Nanobody mutations and binding to a NUDIX hydrolase

The target is a NUDIX hydrolase from Streptomyces carpaticus, or possibly one domain of it: MRIEGLALFQREEDVLLLDRGSQAGAERRFDLPGAVALPGELAPAASRRGVREALGLEITPGGLLGVHATSTGETTHHTFIFDGGSLQRTFDLVLGDGVLGCLWVHRDNLRVLVPAQVEWRINVAADAGAPDAGPTRYLTS

The starting nanobody, numbered sequentially along its chain, is: QVQLVETGGGLVQPGGSLRLSCTASGFTISDYYATWYRQAPGKQRELVAVISSSGSTTNYTDSVRGRFTISRDNTKNMVYLQMNSLKPEDTAVYYCNVNSPDSWGQGTQVTVSS

Here is the predicted structure of the unmutated complex.
């Protein structure tokens, strides 16, 4: 089993994506900031570490916005998306090794940069962060 | 103060070409991604093209891939969009953005009339 902790930074309908470059593979090039959990590391801690490593930013992960479980053969992958909190400026960020940059992308335009299943889980998480949102969603695909 | 000024729009016939320019002032763009967006009346803002801070990688929405080319000149603090084989569906106001959802210029109108 693999666990990934991601952080959603959202301003109105815009979300923050990282670009990890073509060396990450086409399907993993753009995604929310975060990291695959290390042995013994919980998903909130992985999200905090991933944001720090990629953006030089220390966060306290907020509420869990969504969980996406996927299965590829014998491997199950769980992606946890936490509320990253407010981020007013991106020009003060310190990009980590292997991060080409970050950019704000309107939710309706995510498919330009990310695969359909990534778009889906980001939009579910963004909806869960809305003021009138219901309970956290558990997604399978 | 941070400003983005788009120029180069105009009226063209289908199949024509235009080159848009985006001049940034009040900050240096070399550390940031640049994007072109477009918005037609009554429609949502659509991401058209993105270019990395160094210019080494690009990405495009499917409807413009192969026809539009984004580029940048970090020494001049400028971003460009070369638009070839224009179609009526490309009619919109085009905006550049440099990693700031709060900063938009006036945009530049592109009209492709048939």
């Amino acid at each position: 089993m693999r666990i990934e902790g991601l952080a959603l930074f959202q301003r109105e309908e815009d979300v923050l994506l990282l670009d990890r470059g073509s060396q990450a593979g086409a399907e993993r090039r753009f995604d929310l900031p975060g990291a695959v959990a290390l042995p013994g590391e919980l998903a909130p801690a992985a999200s905090r570490r991933g944001v720090r490593e990629a953006l030089g930013l220390e966060i306290t992960p907020g509420g869990l916005l969504g969980v996406h479980a996927t299965s590829t053969g014998e491997t199950t992958h769980h992606t946890f998306i936490f509320d990253g909190g407010s981020l007013q400026r991106t020009f003060d960020l310190v990009l980590g090794d292997g991060v080409l940059g970050c950019l704000w992308v309107h939710r309706d335009n995510l498919r330009v940069l990310v695969p359909a299943q990534v778009e889906w889980r980001i939009n579910v998480a963004a909806d869960a962060g809305a003021p009138d949102a219901g309970p956290t969603r558990y997604l399978t695909s | 103060q941070v400003q983005l000024v788009e120029t180069g729009g105009g009226l063209v016939q289908p199949g024509g070409s235009l080159r848009l320019s985006c001049t940034a002032s009040g900050f240096t763009i070399s550390d940031y991604y640049a994007t072109w967006y477009r918005q037609a009346p009554g429609k949502q803002r659509e991401l058209v093209a993105v270019i990395s801070s160094s210019g080494s990688t690009t990405n495009y929405t499917d409807s413009v891939r192969g026809r539009f080319t984004i580029s940048r000149d970090n020494t001049k603090n400028m971003v460009y969009l070369q638009m070839n084989s224009l179609k009526p569906e490309d009619t919109a106001v085009y905006y550049c953005n440099v990693n700031s959802p709060d900063s938009w210029g006036q945009g530049t109108q592109v009209t492709v009339s048939s």

All structures and binding effects described here are computed predictions and have not been measured.

Does the Y33L, T35N, N99T variant show enhanced predicted affinity over the starting design?

Prediction: No, greatly diminished. In the starting binder, Y33 of CDR1 hydrogen-bonds to target D19 and rests against target G101 and L103. Nearby T35 grazes that same leucine, and N99 of CDR3 hydrogen-bonds to target T90. The variant cannot be placed reliably on the target, and no single mutation can be blamed. The start remains the working design.

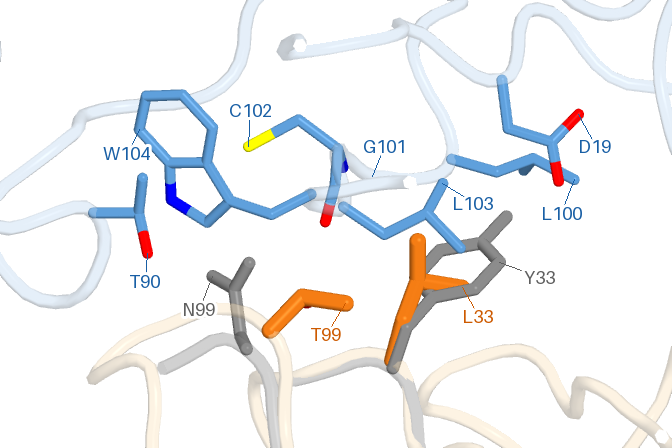
Y33L and N99T are overlaid on the earlier pose near target D19, T90 and L103, with old side chains gray, new ones orange and target residues blue. These views use one predicted model apiece and draw its polar contacts as dashes; the text counts only contacts that most of the models share.

Is Y33F predicted to strengthen or weaken binding to the target?

Prediction: It weakens binding sharply, leaving no dependable pose. Phenylalanine keeps the ring but lacks the hydroxyl that bonds to target D19. This suggests that an aromatic ring here needs a polar tip to sit well beside the carboxylate.

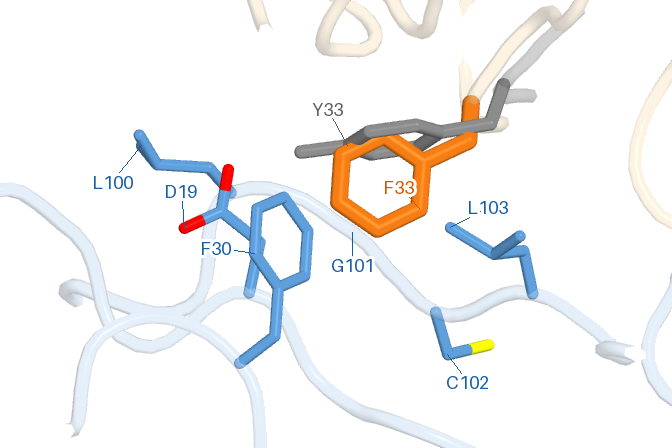
Y33F is shown with target D19, F30, G101 and L103.

Is the nanobody expected to bind better with S53A, N99G and D102E?

Prediction: No, much worse. Binder S53 in CDR2 only brushes target L100, but in CDR3, N99 bonds to target T90 and D102 forms a salt bridge with target R11. Glycine removes the amide, while glutamate holds its charge farther out. Either could contribute, though the variant's placement is too uncertain to tell.

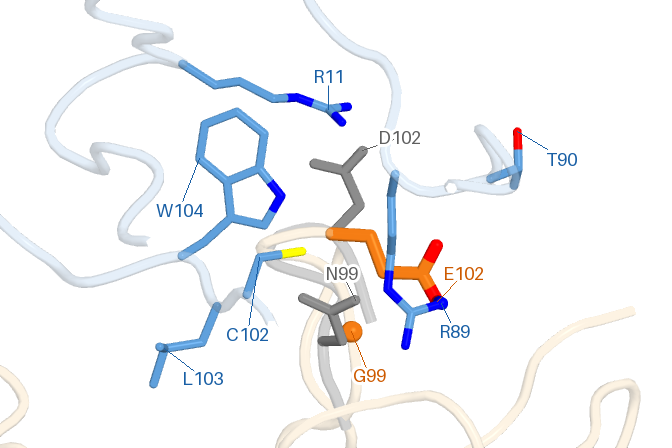
N99G and D102E are shown with target R11, T90 and W104.

Does the S100N variant show enhanced predicted affinity over the working design?

Prediction: Yes, enhanced. Binder S100 in CDR3 has no stable partner, whereas asparagine lies against target R89 and hydrogen-bonds to it. The longer amide plausibly reaches an arginine that serine cannot. Elsewhere, binder P101 gains contact with target D14, and binder Y32 loses its packing against target F91. S100N joins the working design.

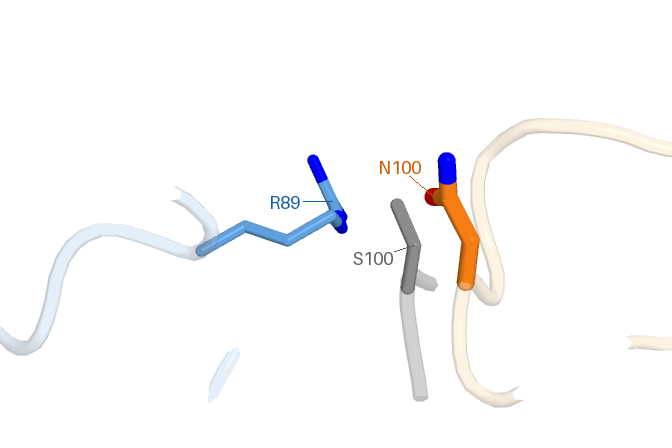
S100N is shown with target R89.

Are S53L, P101Q and D102P together predicted to strengthen or weaken binding?

Prediction: They weaken it severely, and no reliable pose emerges. Binder P101 sits against target D14 and W104, while D102 pairs with target R11 and touches R89. Proline at 102 cannot form that salt bridge, and moving a proline along CDR3 may reshape the loop. The effect of leucine at 53, near target L100, cannot be separated out.

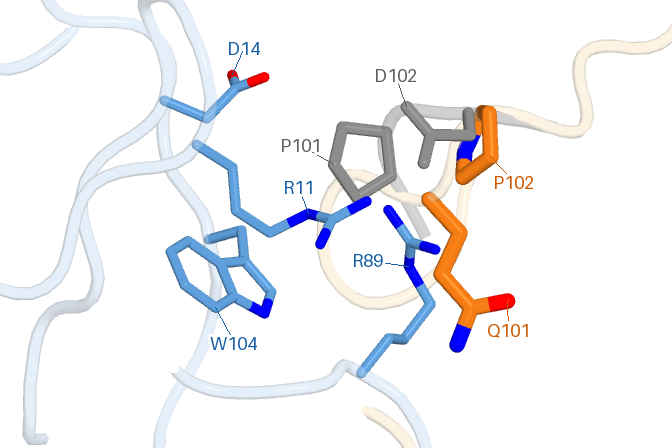
P101Q and D102P are overlaid on the earlier pose near target R11, D14, R89 and W104.

Is the nanobody expected to bind better with S53E, T58V and P101V?

Prediction: No, much worse. The binder adopts a different pose. V101 only skims target A24, replacing proline's contacts with target D14 and W104. In CDR2, E53 grazes target V112, and position 58 has no lasting contact before or after. Losing the rigid proline may matter, but it is not tested alone.

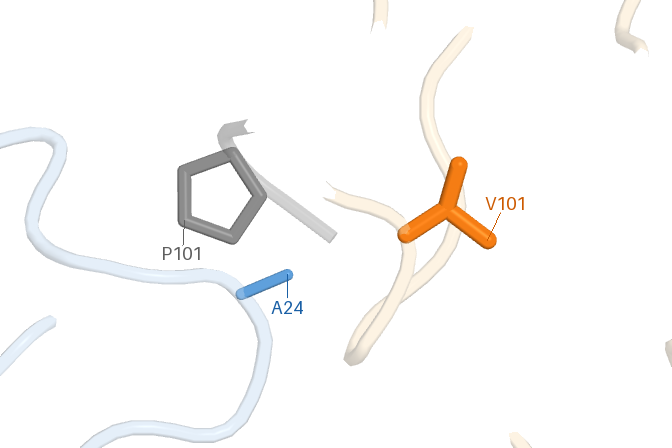
P101V is shown near target A24, with the earlier binder overlaid on the variant's pose.

Does the N99G variant show enhanced predicted affinity over the working design?

Prediction: No, greatly diminished. In the working design, binder N99 now hydrogen-bonds to the backbone of target C102 and W104 and lies against L103. An amide suits an exposed strand because it can both donate and accept hydrogen bonds. Glycine removes that group and adds flexibility, which probably explains why the variant finds no settled pose.

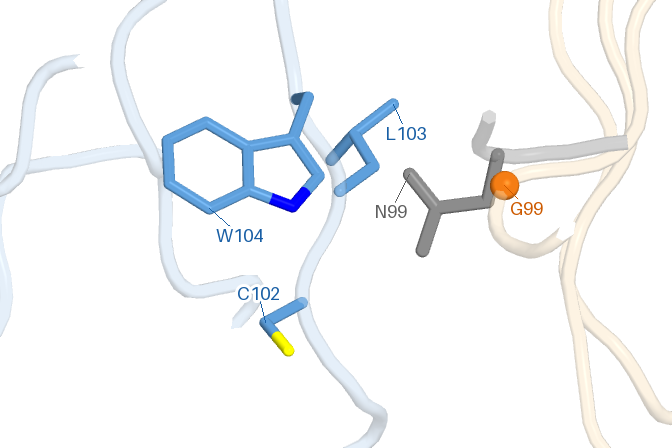
N99G is overlaid on the earlier pose beside target C102, L103 and W104.

Is the N99Y, N100T, P101E variant predicted to strengthen or weaken binding?

Prediction: It weakens binding greatly. These CDR3 positions normally engage the target strand around L103, along with target R89 and D14. Tyrosine may be too bulky to replace the amide, and glutamate may be repelled by D14. Without a trustworthy pose, both explanations remain tentative.

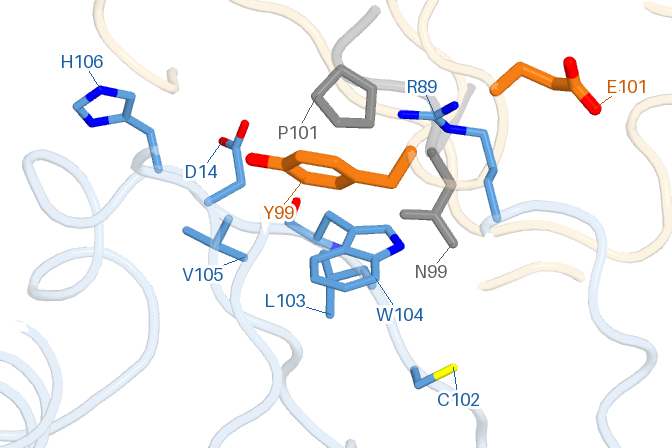
N99Y and P101E are overlaid on the earlier pose near target D14, C102, L103 and W104.

Is the nanobody expected to bind better with T57L, N100G and P101A?

Prediction: No, much worse, with no clear placement on the target. Binder T57 in CDR2 hydrogen-bonds to target R29, which a leucine side chain cannot do. The other mutations remove the amide facing target R89 and the ring facing target D14 and W104. The losses may add up across both loops.

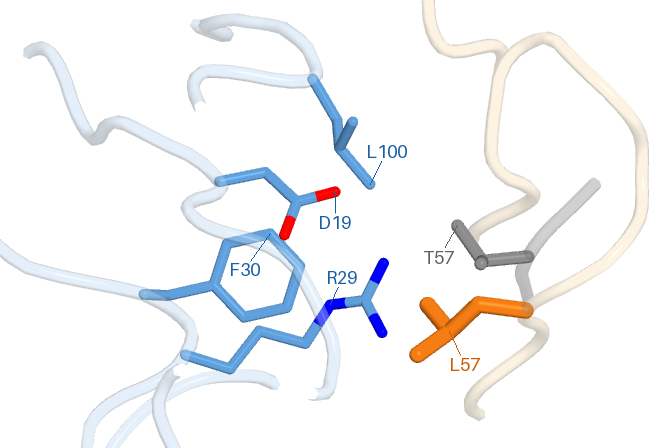
T57L is shown with target D19, R29, F30 and L100.

Does the V50S variant show enhanced predicted affinity over the working design?

Prediction: No, greatly diminished. Binder V50 in CDR2 makes a nonpolar contact with target L103. Serine is smaller and polar, so it probably covers the leucine poorly, and the variant cannot be positioned with confidence.

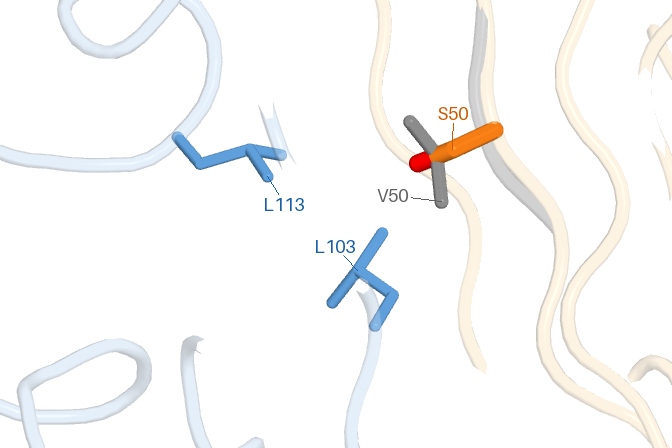
V50S is overlaid on the earlier pose near target L103 and L113.

Are Y33F, N100R and P101Y together predicted to strengthen or weaken binding?

Prediction: They weaken it sharply, and the pose is unresolved. Y33F again removes the hydroxyl facing target D19, a change already costly alone. Arginine at 100 could also repel target R89, and tyrosine may not fit proline's place beside target W104.

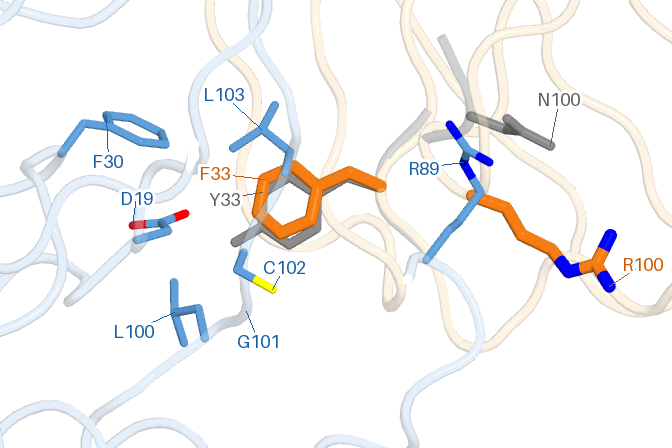
Y33F and N100R are overlaid on the earlier pose near target D19, R89 and L103.

Is the nanobody expected to bind better with S30R and Y32F?

Prediction: Yes, better. Neither CDR1 position holds a consistent contact with the target in the working design or the variant, so the contacts do not explain the gain. Both mutations are carried forward alongside S100N.

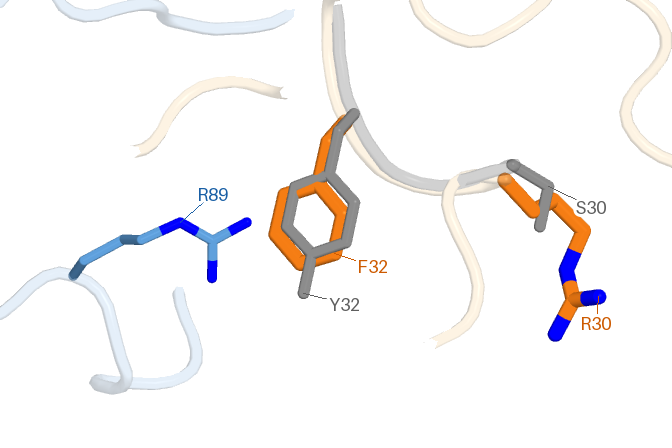
S30R and Y32F are shown with target R89.

Does the T35P, S56E variant show enhanced predicted affinity over the working design?

Prediction: No, greatly diminished. Binder position 35 brushes target L103 with either residue, and position 56 in CDR2 remains without a partner. The contacts offer no explanation. Proline might disturb the binder's own strand by removing a backbone hydrogen-bond donor, but the added charge cannot be excluded.

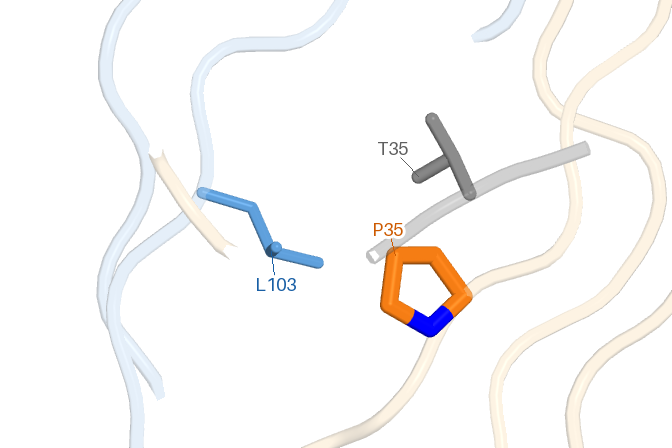
T35P is shown with target L103.

Is the F27L, Y33I, S56A variant predicted to strengthen or weaken binding?

Prediction: It strengthens binding. Binder I33 gives up the hydrogen bond to target D19, keeps contact with target G101 and L103, and adds target F30 and C102. A branched nonpolar side chain appears to fit this patch well enough to do without the bond. Binder V50 loses its packing against target L103, while L27 in CDR1 and A56 in CDR2, like their predecessors, make no lasting contact. All three mutations enter the working design.

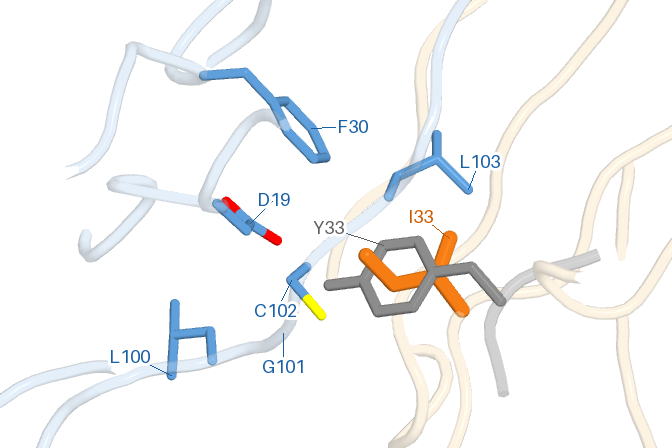
Y33I is shown with target D19, F30, G101, C102 and L103.

Is the nanobody expected to bind better with the reversion I33Y?

Prediction: No, worse. Tyrosine recovers the bond to target D19, and binder V50 meets target L103 again. However, position 33 loses target F30 and C102, binder T35 loses its packing against L103, and framework R65 loses a salt bridge with target E27. This single change shows that isoleucine is favored over tyrosine in this background, so I33 stays.

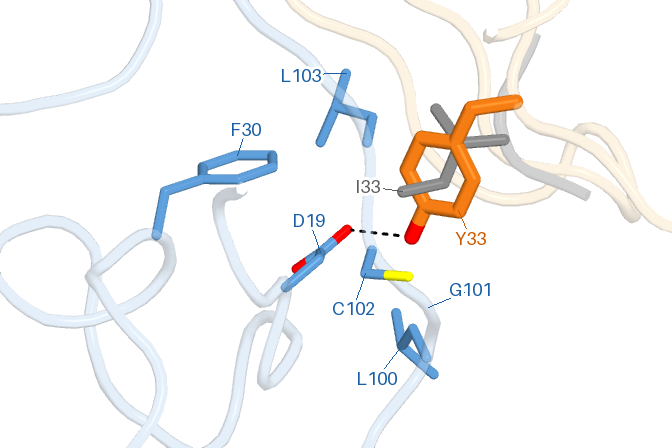
I33Y is shown with target D19, F30, C102 and L103.

Does V50S enhance predicted affinity now that the working design carries I33?

Prediction: No, affinity is again greatly diminished, and no reliable pose is found. Binder V50 now rests against target L113. Serine fails whichever leucine the valine contacts, which suggests a need for nonpolar bulk here.

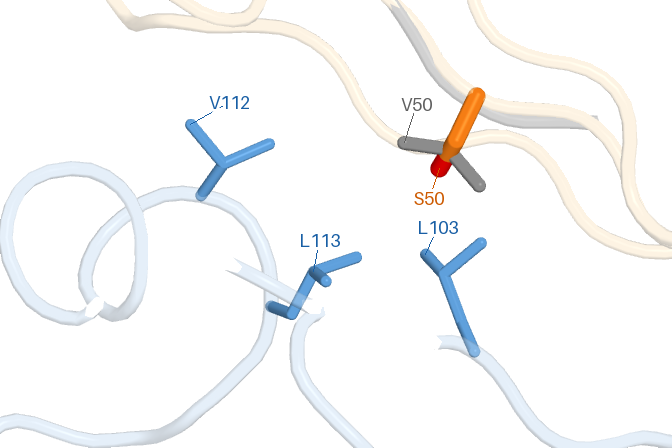
V50S is overlaid on the earlier pose near target L103, V112 and L113.

Are V50A, S52G and T57I together predicted to strengthen or weaken binding?

Prediction: They weaken it greatly. Within CDR2, A50 only just reaches target L113, and G52 grazes target R29 as well as D19, which serine also brushed. I57 trades faint contacts with target D19 and Q23 for packing against G21 and R29. Binder N59 gains a hydrogen bond to target R29, but the bridge from binder R65 to target E27 disappears. Reduced bulk at 50 would fit the V50S results, although this variant does not isolate it.

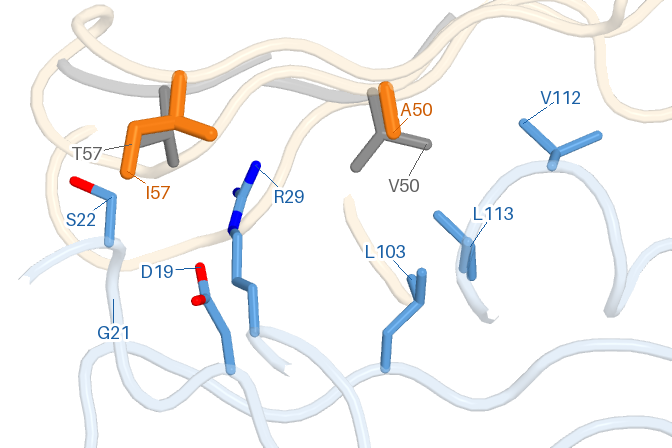
V50A and T57I are shown with target G21, R29 and L113.

The best design overall carries F27L, S30R, Y32F, Y33I, S56A and S100N. It is predicted to bind far better than the start, and its interface is modelled with confidence.

Its sequence is: QVQLVETGGGLVQPGGSLRLSCTASGLTIRDFIATWYRQAPGKQRELVAVISSSGATTNYTDSVRGRFTISRDNTKNMVYLQMNSLKPEDTAVYYCNVNNPDSWGQGTQVTVSS

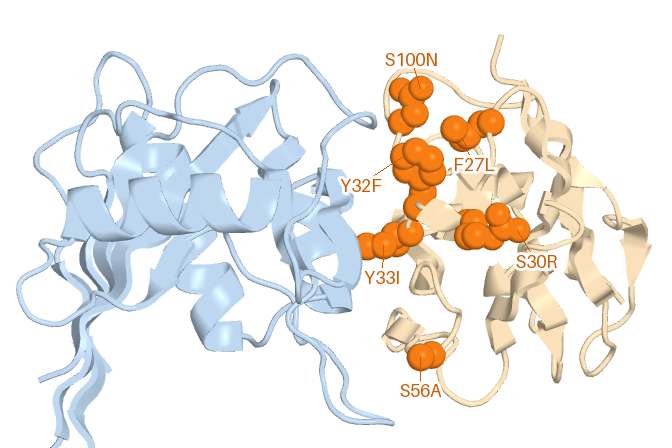
The final complex is shown with the target pale blue, the binder pale orange and the side chains that differ from the start as orange spheres.

Against this target, the predictions favor a nonpolar core. Binder I33 covers target F30 and the strand from G101 to L103, T35 adds contact with target L103, and V50 meets target L113. Framework L47 lies against target N109, V112 and L113, with a backbone hydrogen bond to N109.

Around that core, they favor well-matched polar groups. Binder N99 supplies an amide to the backbone of target C102 and W104, and N59 bonds to the backbone of target R28. Binder D102 and R65 form salt bridges with target R11 and E27, respectively. Asparagine is preferred to serine at binder position 100, where it finally rests against target F91, and P101 sits against target W104.

Single mutations give the clearest support for I33, V50, N99 and N100, and argue against phenylalanine at 33, serine at 50 and glycine at 99. The predictions also discourage replacing binder T35, P101 or D102, though those positions change only in combination with others.